# Designing a nanobody against the quinol monooxygenase YgiN

## The target and its site

The target was the quinol monooxygenase YgiN from Bacteroidota, or possibly one domain of it.

Target sequence: MIQSKENIVITATYQVGEENLPVVLELLRQVQSLSVLESGCMYYQAHQTMENPGEIFLYEIYENEKALNQHRLSQHFQEIVVQQIVPLLQSRNVSILKPII

The binder was a nanobody of 119 residues. Both chains are numbered sequentially here, without an antibody numbering scheme.

Starting design: QVKLQESGGGLVQPGESLTLSCAVSVRNFELYSFGWYRQAPGKQREMVASIFKSGNAFYLDSVKGRFTVSRDNTKNTVKLQMNSLKPEDTAIYYCNALLVSKRRGSEYWGQGTQVTVSS

Predicted complex (target, then binder):
């Protein structure tokens, strides 16, 4: 998990309508399976809220800012997240976090 | 209506090769991304390879270097070249098509083709 104050934590909340939810979930499986192979990605997990299936929560940990930048420039981020997932979302809220301890 | 038909499955020995083919009946083939998925008995379906409309391909780590996905926009076909097959590659393989347009995602599946690698 967190091992350094240099680690960068990403949280994201997606809102997805019922008609697009199956496709977004499948695309998230693809992007998760590819992201965990990045040398600088320490953790990547997509979650679905139990009481609201259309609400998705992402939790990601990168070694440092360089690793986060490499993730954002990756082919799977650009071609799956940016070009396919984002257009299907009703909303997207992303936070970039530094560990306190 | 979008129709996907897989072919090329069969029984092979470890180390052998197979080529799976997916015939795709659509008007705007070039706008789709495609994937190959597999499901072994008692397991969840997993992505094996995908190919974006740009031609960029993505692979499951355990098949990277052994499998190659390709698309032919003139013949409306998607292929999966499977080399150095192992018993753990045994599964039903499905072709998948995705279209993301005008804030709407559409997903289509073939009926699958069995690949069996003898142990």
């Amino acid at each position: 998990m967190i091992q350094s104050k240099e680690n960068i934590v990403i949280t994201a909340t997606y809102q997805v309508g019922e008609e697009n939810l199956p496709v977004v979930l499948e695309l998230l499986r693809q992007v998760q399976s590819l992201s965990v192979l990045e040398s600088g990605c320490m953790y990547y997990q997509a979650h679905q809220t139990m009481e609201n299936p259309g609400e998705i929560f992402l939790y990601e940990i990168y070694e440092n800012e360089k690793a986060l930048n490499q993730h954002r420039l990756s082919q799977h981020f650009q071609e799956i997240v940016v070009q396919q997932i984002v257009p299907l979302l009703q909303s997207r809220n992303v936070s970039i976090l530094k560990p306190i301890i | 209506q979008v129709k996907l038909q897989e072919s090329g499955g069969g029984l092979v020995q470890p180390g052998e090769s197979l080529t799976l083919s997916c015939a795709v009946s659509v008007r705007n083939f070039e706008l789709y991304s495609f994937g190959w998925y597999r499901q072994a008995p008692g397991k969840q379906r997993e992505m094996v390879a995908s190919i974006f409309k740009s031609g960029n391909a993505f692979y499951l780590d355990s098949v990277k270097g052994r499998f190659t996905v390709s698309r032919d926009n003139t013949k409306n076909t998607v292929k999966l070249q499977m080399n150095s097959l192992k018993p753990e590659d045994t599964a039903i393989y499905y072709c998948n098509a995705l279209l993301v347009s005008k804030r709407r995602g559409s997903e289509y599946w073939g009926q699958g083709t069995q690949v069996t690698v003898s142990s």

The site lay on the target's helices, in stretches from E19 to L37 and from Q75 to L88. It mixed nonpolar residues, such as L27, L34, I80 and L88, with polar and acidic ones, such as N20, E26, E79 and Q84. All structures and binding effects described here were computed, and none was measured.

In the starting model, the binder's CDR2 lay over the target's E79 and H76, while CDR3 reached N20, L27 and L88. Binder S33 in CDR1 hydrogen-bonded to target Q84, and the framework met E26, Q30 and L37. Each variant was built on the current lead, the best design up to that point, and compared with it.

## E107L

Swapped into the starting design, E107L boosted predicted binding. The binder's E107, in CDR3, had held its negative charge close to the target's E26, whereas leucine packed against that residue. The substitution probably relieved repulsion while offering a nonpolar surface to the glutamate's methylene groups. This variant became the current lead.

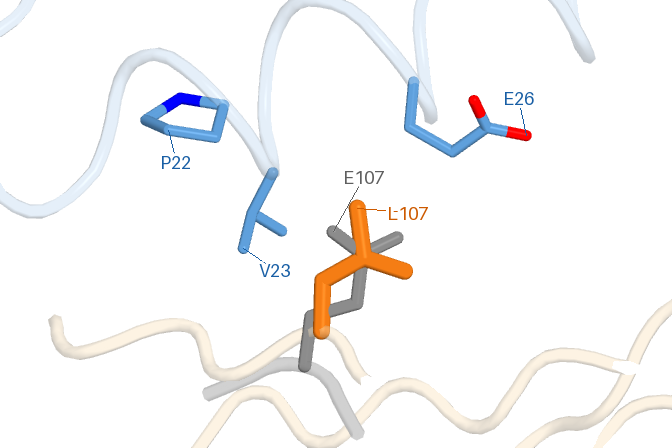
E107L beside target P22, V23 and E26, with the old side chain gray, the new one orange and target residues blue. The close-ups each come from a single predicted structure, whose polar contacts are dashed; some don't hold up in repeat predictions, and the text doesn't count them.

## R103K

The R103K variant was predicted to bind about as strongly as the current lead. Either residue at this CDR3 position hydrogen-bonded to target N20 through its backbone, a contact that needs no particular side chain. The lead kept R103.

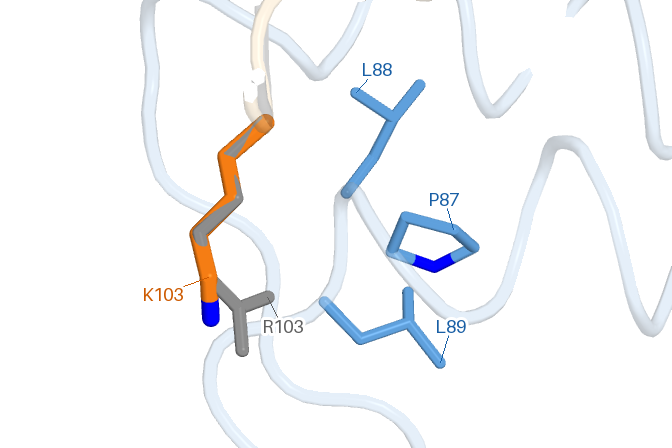
R103K with target P87, L88 and L89.

## S50T/L98R/G105R

S50T/L98R/G105R yielded a far looser binder by prediction, with no reliable pose. In the lead, binder S50 had grazed target Q30, L98 had packed against V23 and L27, and the backbone of G105 had bonded to N20. Arginine may have been too polar for the surface under L98, or too bulky to replace glycine, but the effects could not be separated. The lead was unchanged.

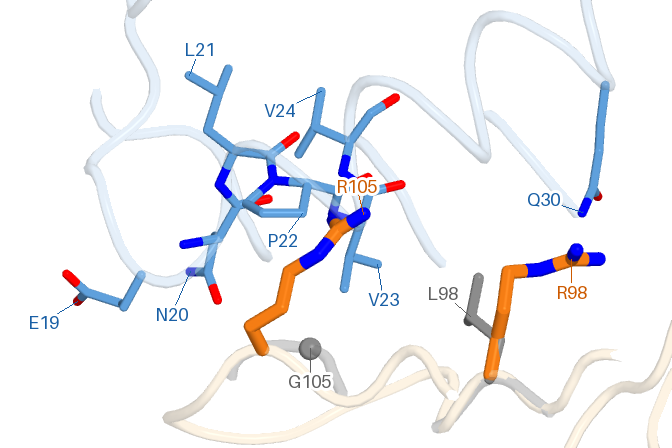
G105R and L98R, laid onto the earlier design's pose, with target residues including N20, V23 and Q30.

## F58Y/V100M

F58Y/V100M severely impaired predicted binding, and the binder could not be placed with confidence. Its F58, in CDR2, had rested on target L34, Q75 and H76, and its V100, in CDR3, on Q84 and L88. An added hydroxyl or a longer side chain could have disturbed these fits, though neither was tested alone. The variant was dropped.

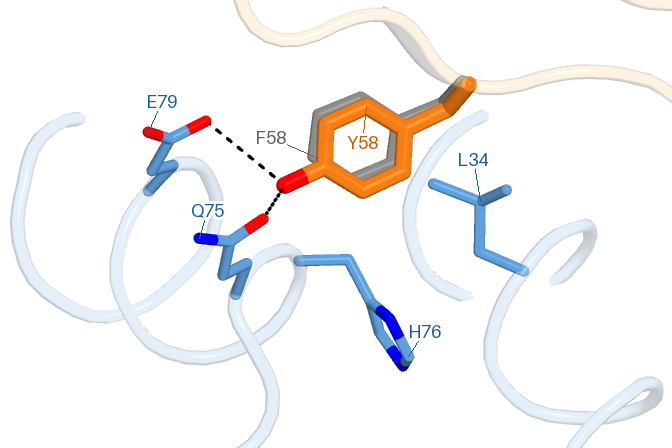
F58Y with target L34, Q75, H76 and E79.

## S101E

The S101E variant was expected to bind about as well as the current lead. Neither serine nor glutamate at this CDR3 position touched the target consistently, which probably explains why the new charge mattered so little. The lead retained serine.

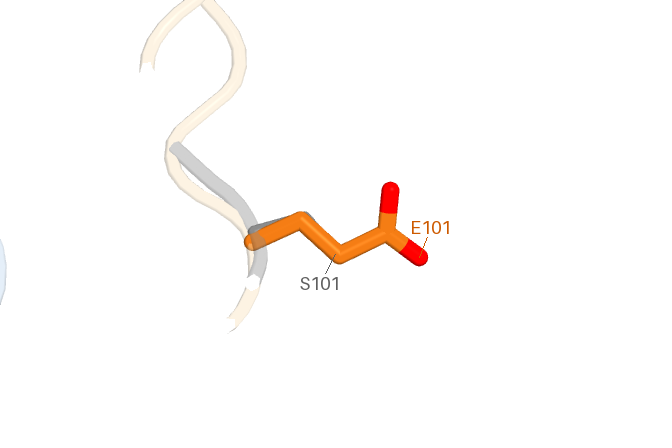
S101E, with no target residue near enough to be drawn.

## S54R/L98F/R103K

S54R/L98F/R103K gave a much weaker binder in the model. In CDR2, S54 had hydrogen-bonded to target E79, but arginine only brushed E79 and Q83, and binder N56 stopped packing on E79. F98 kept leucine's contact with target L27 but lost V23, while K103 preserved the backbone bond to N20. Since R103K alone had been neutral, suspicion fell on the other two substitutions. None was carried forward.

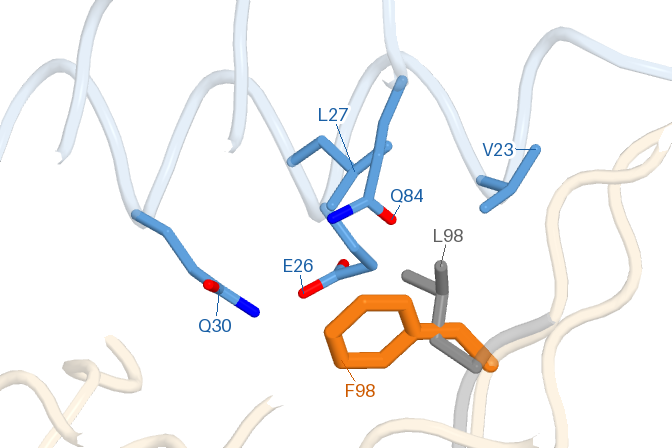
L98F with target V23, E26, L27, Q30 and Q84.

## F52W/S54F/G105K

F52W/S54F/G105K sharply reduced predicted binding and left the pose uncertain. Binder F52, in CDR2, had packed on target E79 and Q84, while S54 had bonded to E79 and the G105 backbone to N20. All three side chains grew, so crowding was plausible, and phenylalanine could not supply serine's hydrogen bond. The lead stood.

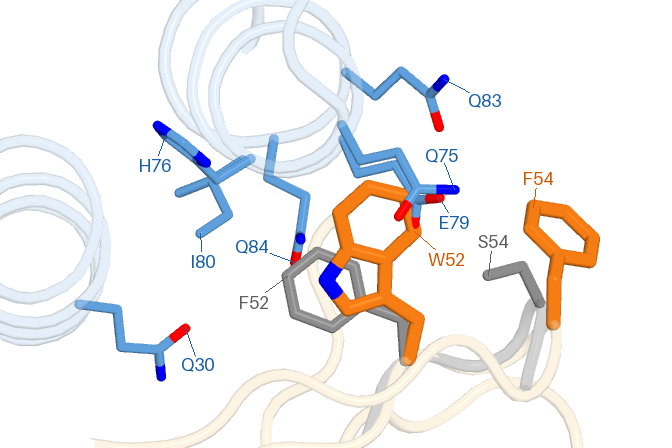
F52W and S54F, laid onto the earlier design's pose, with target residues including E79, I80 and Q84.

## F52T/R103G/S106Y

The F52T/R103G/S106Y variant was predicted to bind more strongly than the current lead. T52 gave up phenylalanine's packing on target Q84, but still packed on E79 and added a hydrogen bond to it. G103 maintained the backbone bond to N20, and Y106 only skimmed V23, as serine had. Elsewhere, binder S33 regained its starting hydrogen bond to Q84, and framework M47 lost its packing on L34.

The new polar contacts may have helped, but no single substitution could be credited. All three passed into the new lead.

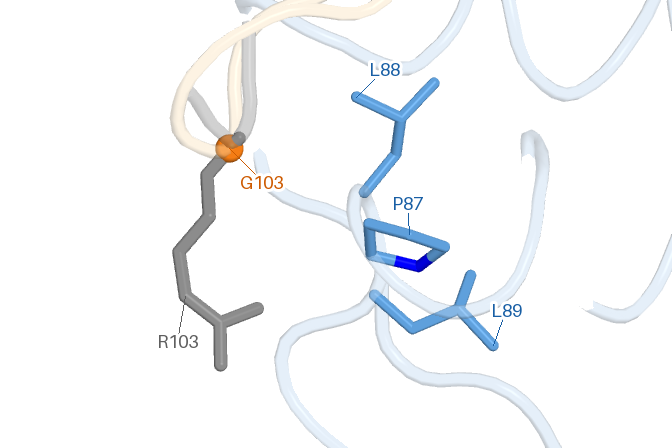
R103G with target P87, L88 and L89.

## F58L

F58L yielded a far looser predicted binder. The binder's phenylalanine had spanned target L34, Q75, H76 and I80, whereas leucine reached only L34, and the bond from binder S33 to Q84 disappeared. With threonine at position 52, the smaller side chain apparently left too little packing in this region. The lead kept F58.

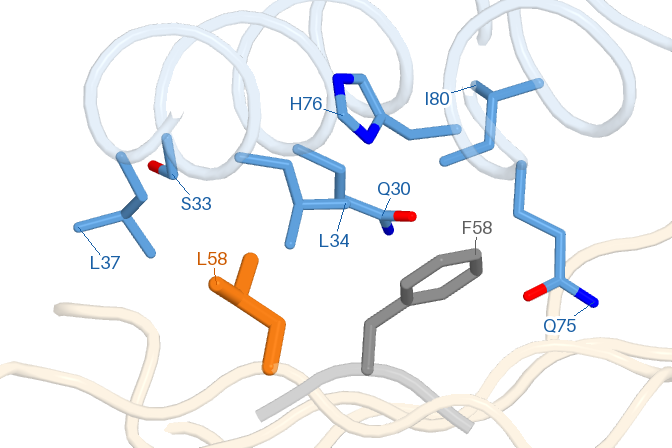
F58L with target residues including L34, Q75, H76 and I80.

## S33N/V100Y/R104H

S33N/V100Y/R104H greatly weakened computed binding, and no dependable pose emerged. Binder S33 had bonded to target Q84, V100 had packed on Q84 and L88, and R104 had lain against E19. Enlarging two residues beside Q84 may have crowded it, and histidine lacked arginine's reach and steady positive charge. The individual effects remained unknown, and the variant was set aside.

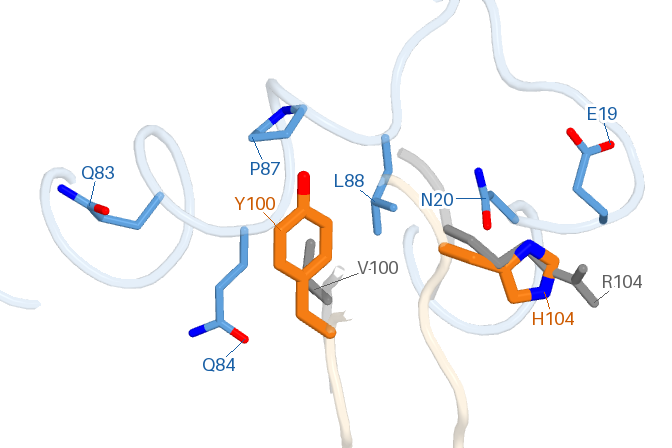
V100Y and R104H with target residues including E19, Q84 and L88.

## N56H

The N56H variant was modelled as binding about as strongly as the current lead. Histidine at this CDR2 position still packed on target Q75, but lost asparagine's packing and hydrogen bond with E79. Those contacts seemed dispensable here, perhaps because binder T52 and S54 also engaged E79. N56 stayed in the lead.

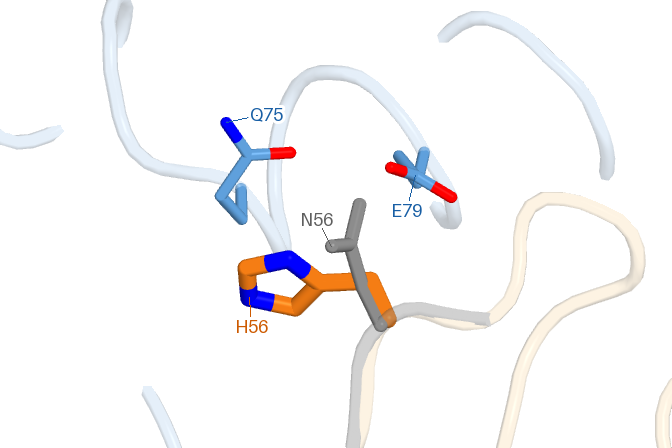
N56H with target Q75 and E79.

## S54R

S54R on its own yielded a much looser binder by prediction. The serine's hydrogen bond to target E79 was lost, arginine found no lasting contact, and the binder shifted on the target. A positive charge near a glutamate might look attractive, but a salt bridge requires suitable geometry, and arginine was probably too long. This could also account for the loss with S54R/L98F/R103K. Serine was retained.

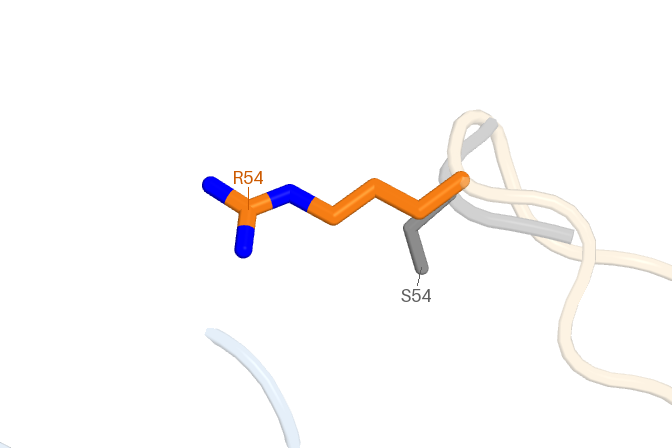
S54R, with the old binder laid onto the new pose and no target residue close enough to be drawn.

## F58R/Y59L/R104K

F58R/Y59L/R104K badly impaired predicted binding, leaving no trustworthy pose. Binder F58 had covered target L34, Q75, H76 and I80, Y59 had lightly touched L34 and L37, and R104 had packed on E19. Placing a charge on the partly nonpolar patch under F58 was a plausible cause, though it was not isolated. The lead did not change.

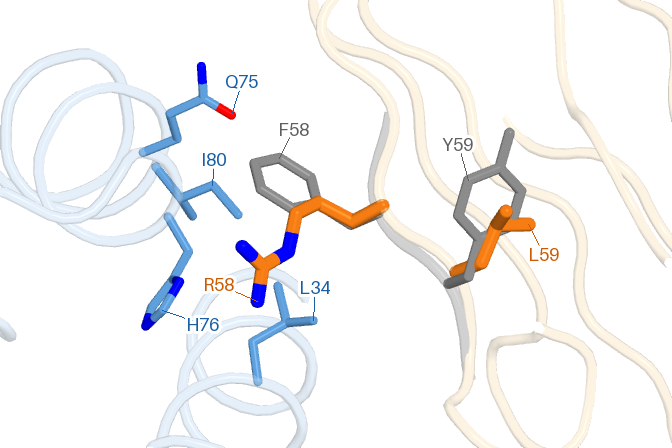
F58R and Y59L, laid onto the earlier design's pose, with target L34, Q75, H76 and I80.

## V100K/Y106L/L107N

The V100K/Y106L/L107N variant was expected to bind far less strongly than the current lead, and its placement was unresolved. Binder V100 had packed on target Q84 and L88, and L107 on E26, while Y106 had only grazed V23. Turning two nonpolar packing residues into charged or polar ones may have undermined CDR3. These substitutions were discarded.

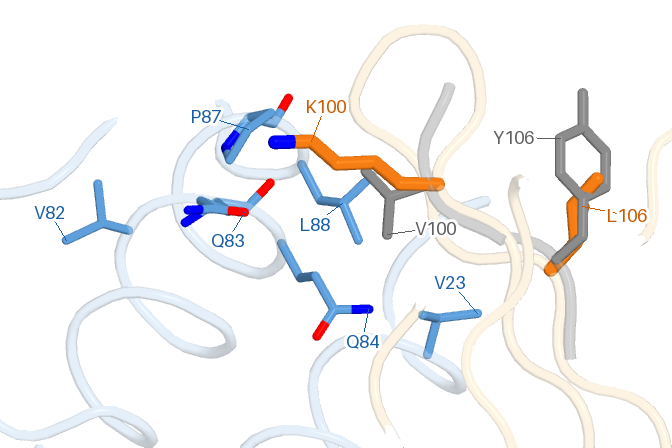
V100K and Y106L, laid onto the earlier design's pose, with target residues including V23, Q84 and L88.

## G103K/R104K

G103K/R104K produced a looser binder in the model. K103 kept the backbone bond to target N20, but K104 merely brushed E19, N20 and L88, where arginine had packed on E19. Binder S33 also lost its bond to Q84. Either the weaker contact at 104 or the loss of glycine's flexibility at 103 could have contributed. The lead kept G103 and R104.

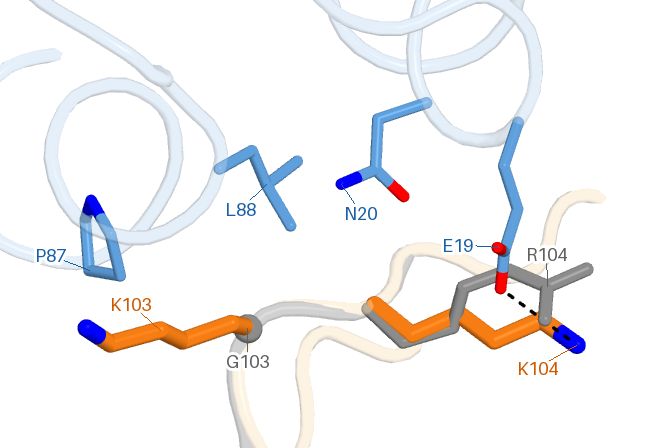
G103K and R104K with target E19, N20, P87 and L88.

## T52F/F58L

T52F/F58L strengthened predicted binding. The restored F52 exchanged threonine's hydrogen bond for broader packing across target E79, I80 and Q84. L58 packed on Q75 and H76, without phenylalanine's contacts to L34 and I80. Binder L98 gained packing on Q84 and V100 on P87, while N56 lost its packing on E79.

This variant differed from the much weaker F58L variant only at position 52, so the value of leucine at 58 evidently depended on that residue. The ring at 52 may have compensated by taking over the contact with I80. Both substitutions were kept.

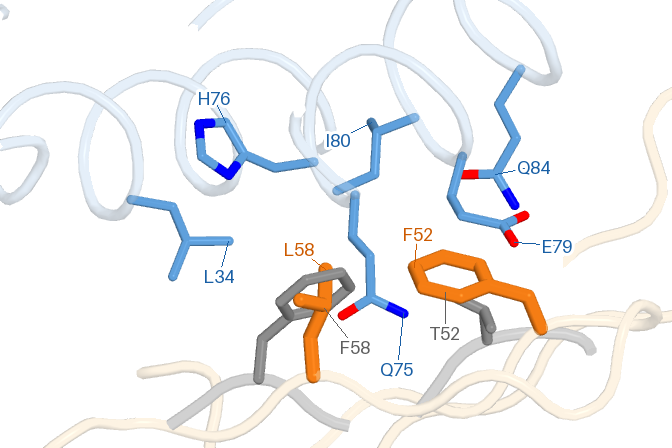
F58L and T52F with target L34, Q75, H76, E79, I80 and Q84.

## The final design

The T52F/F58L variant was the best design overall. It carried F58L/R103G/S106Y/E107L relative to the start, had a confidently modelled interface, and was predicted to bind far more strongly than the starting design.

Final sequence: QVKLQESGGGLVQPGESLTLSCAVSVRNFELYSFGWYRQAPGKQREMVASIFKSGNALYLDSVKGRFTVSRDNTKNTVKLQMNSLKPEDTAIYYCNALLVSKGRGYLYWGQGTQVTVSS

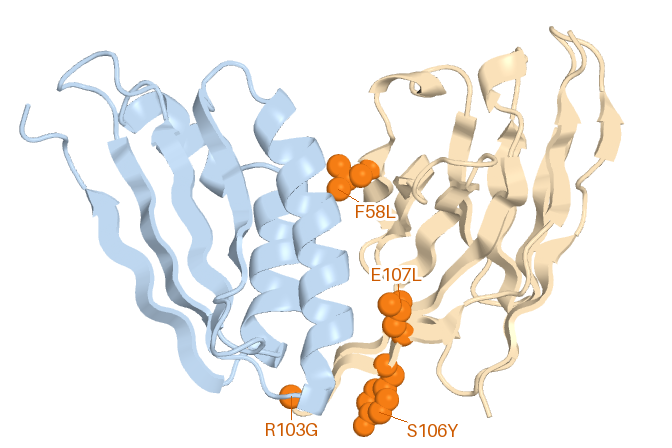
The whole final complex, with the target pale blue, the binder pale orange and side chains that differ from the start as orange spheres.

## What this target wants from a binder

In CDR2, the predictions favored a small hydrogen-bonding residue, S54, at target E79, and disfavored arginine there even when introduced alone. They also favored hydrophobic packing across H76 and I80, with a phenylalanine at binder position 52 or 58. F52 with L58 did best, whereas T52 with L58 was a pairing to avoid.

In CDR3, they favored leucine over a negative charge at 107, next to target E26. The best design also kept aliphatic L98 and V100 against L27, Q84, P87 and L88, R104 against E19, and glycines at 103 and 105 whose backbones bonded to N20. In CDR1, S33 bonded to Q84. Larger or charged replacements at 98, 100 and 105 appeared only in much weaker predicted binders, but always alongside other substitutions, so that warning is tentative. Binder positions 56 and 101 each tolerated the one change tried and appeared to contribute less.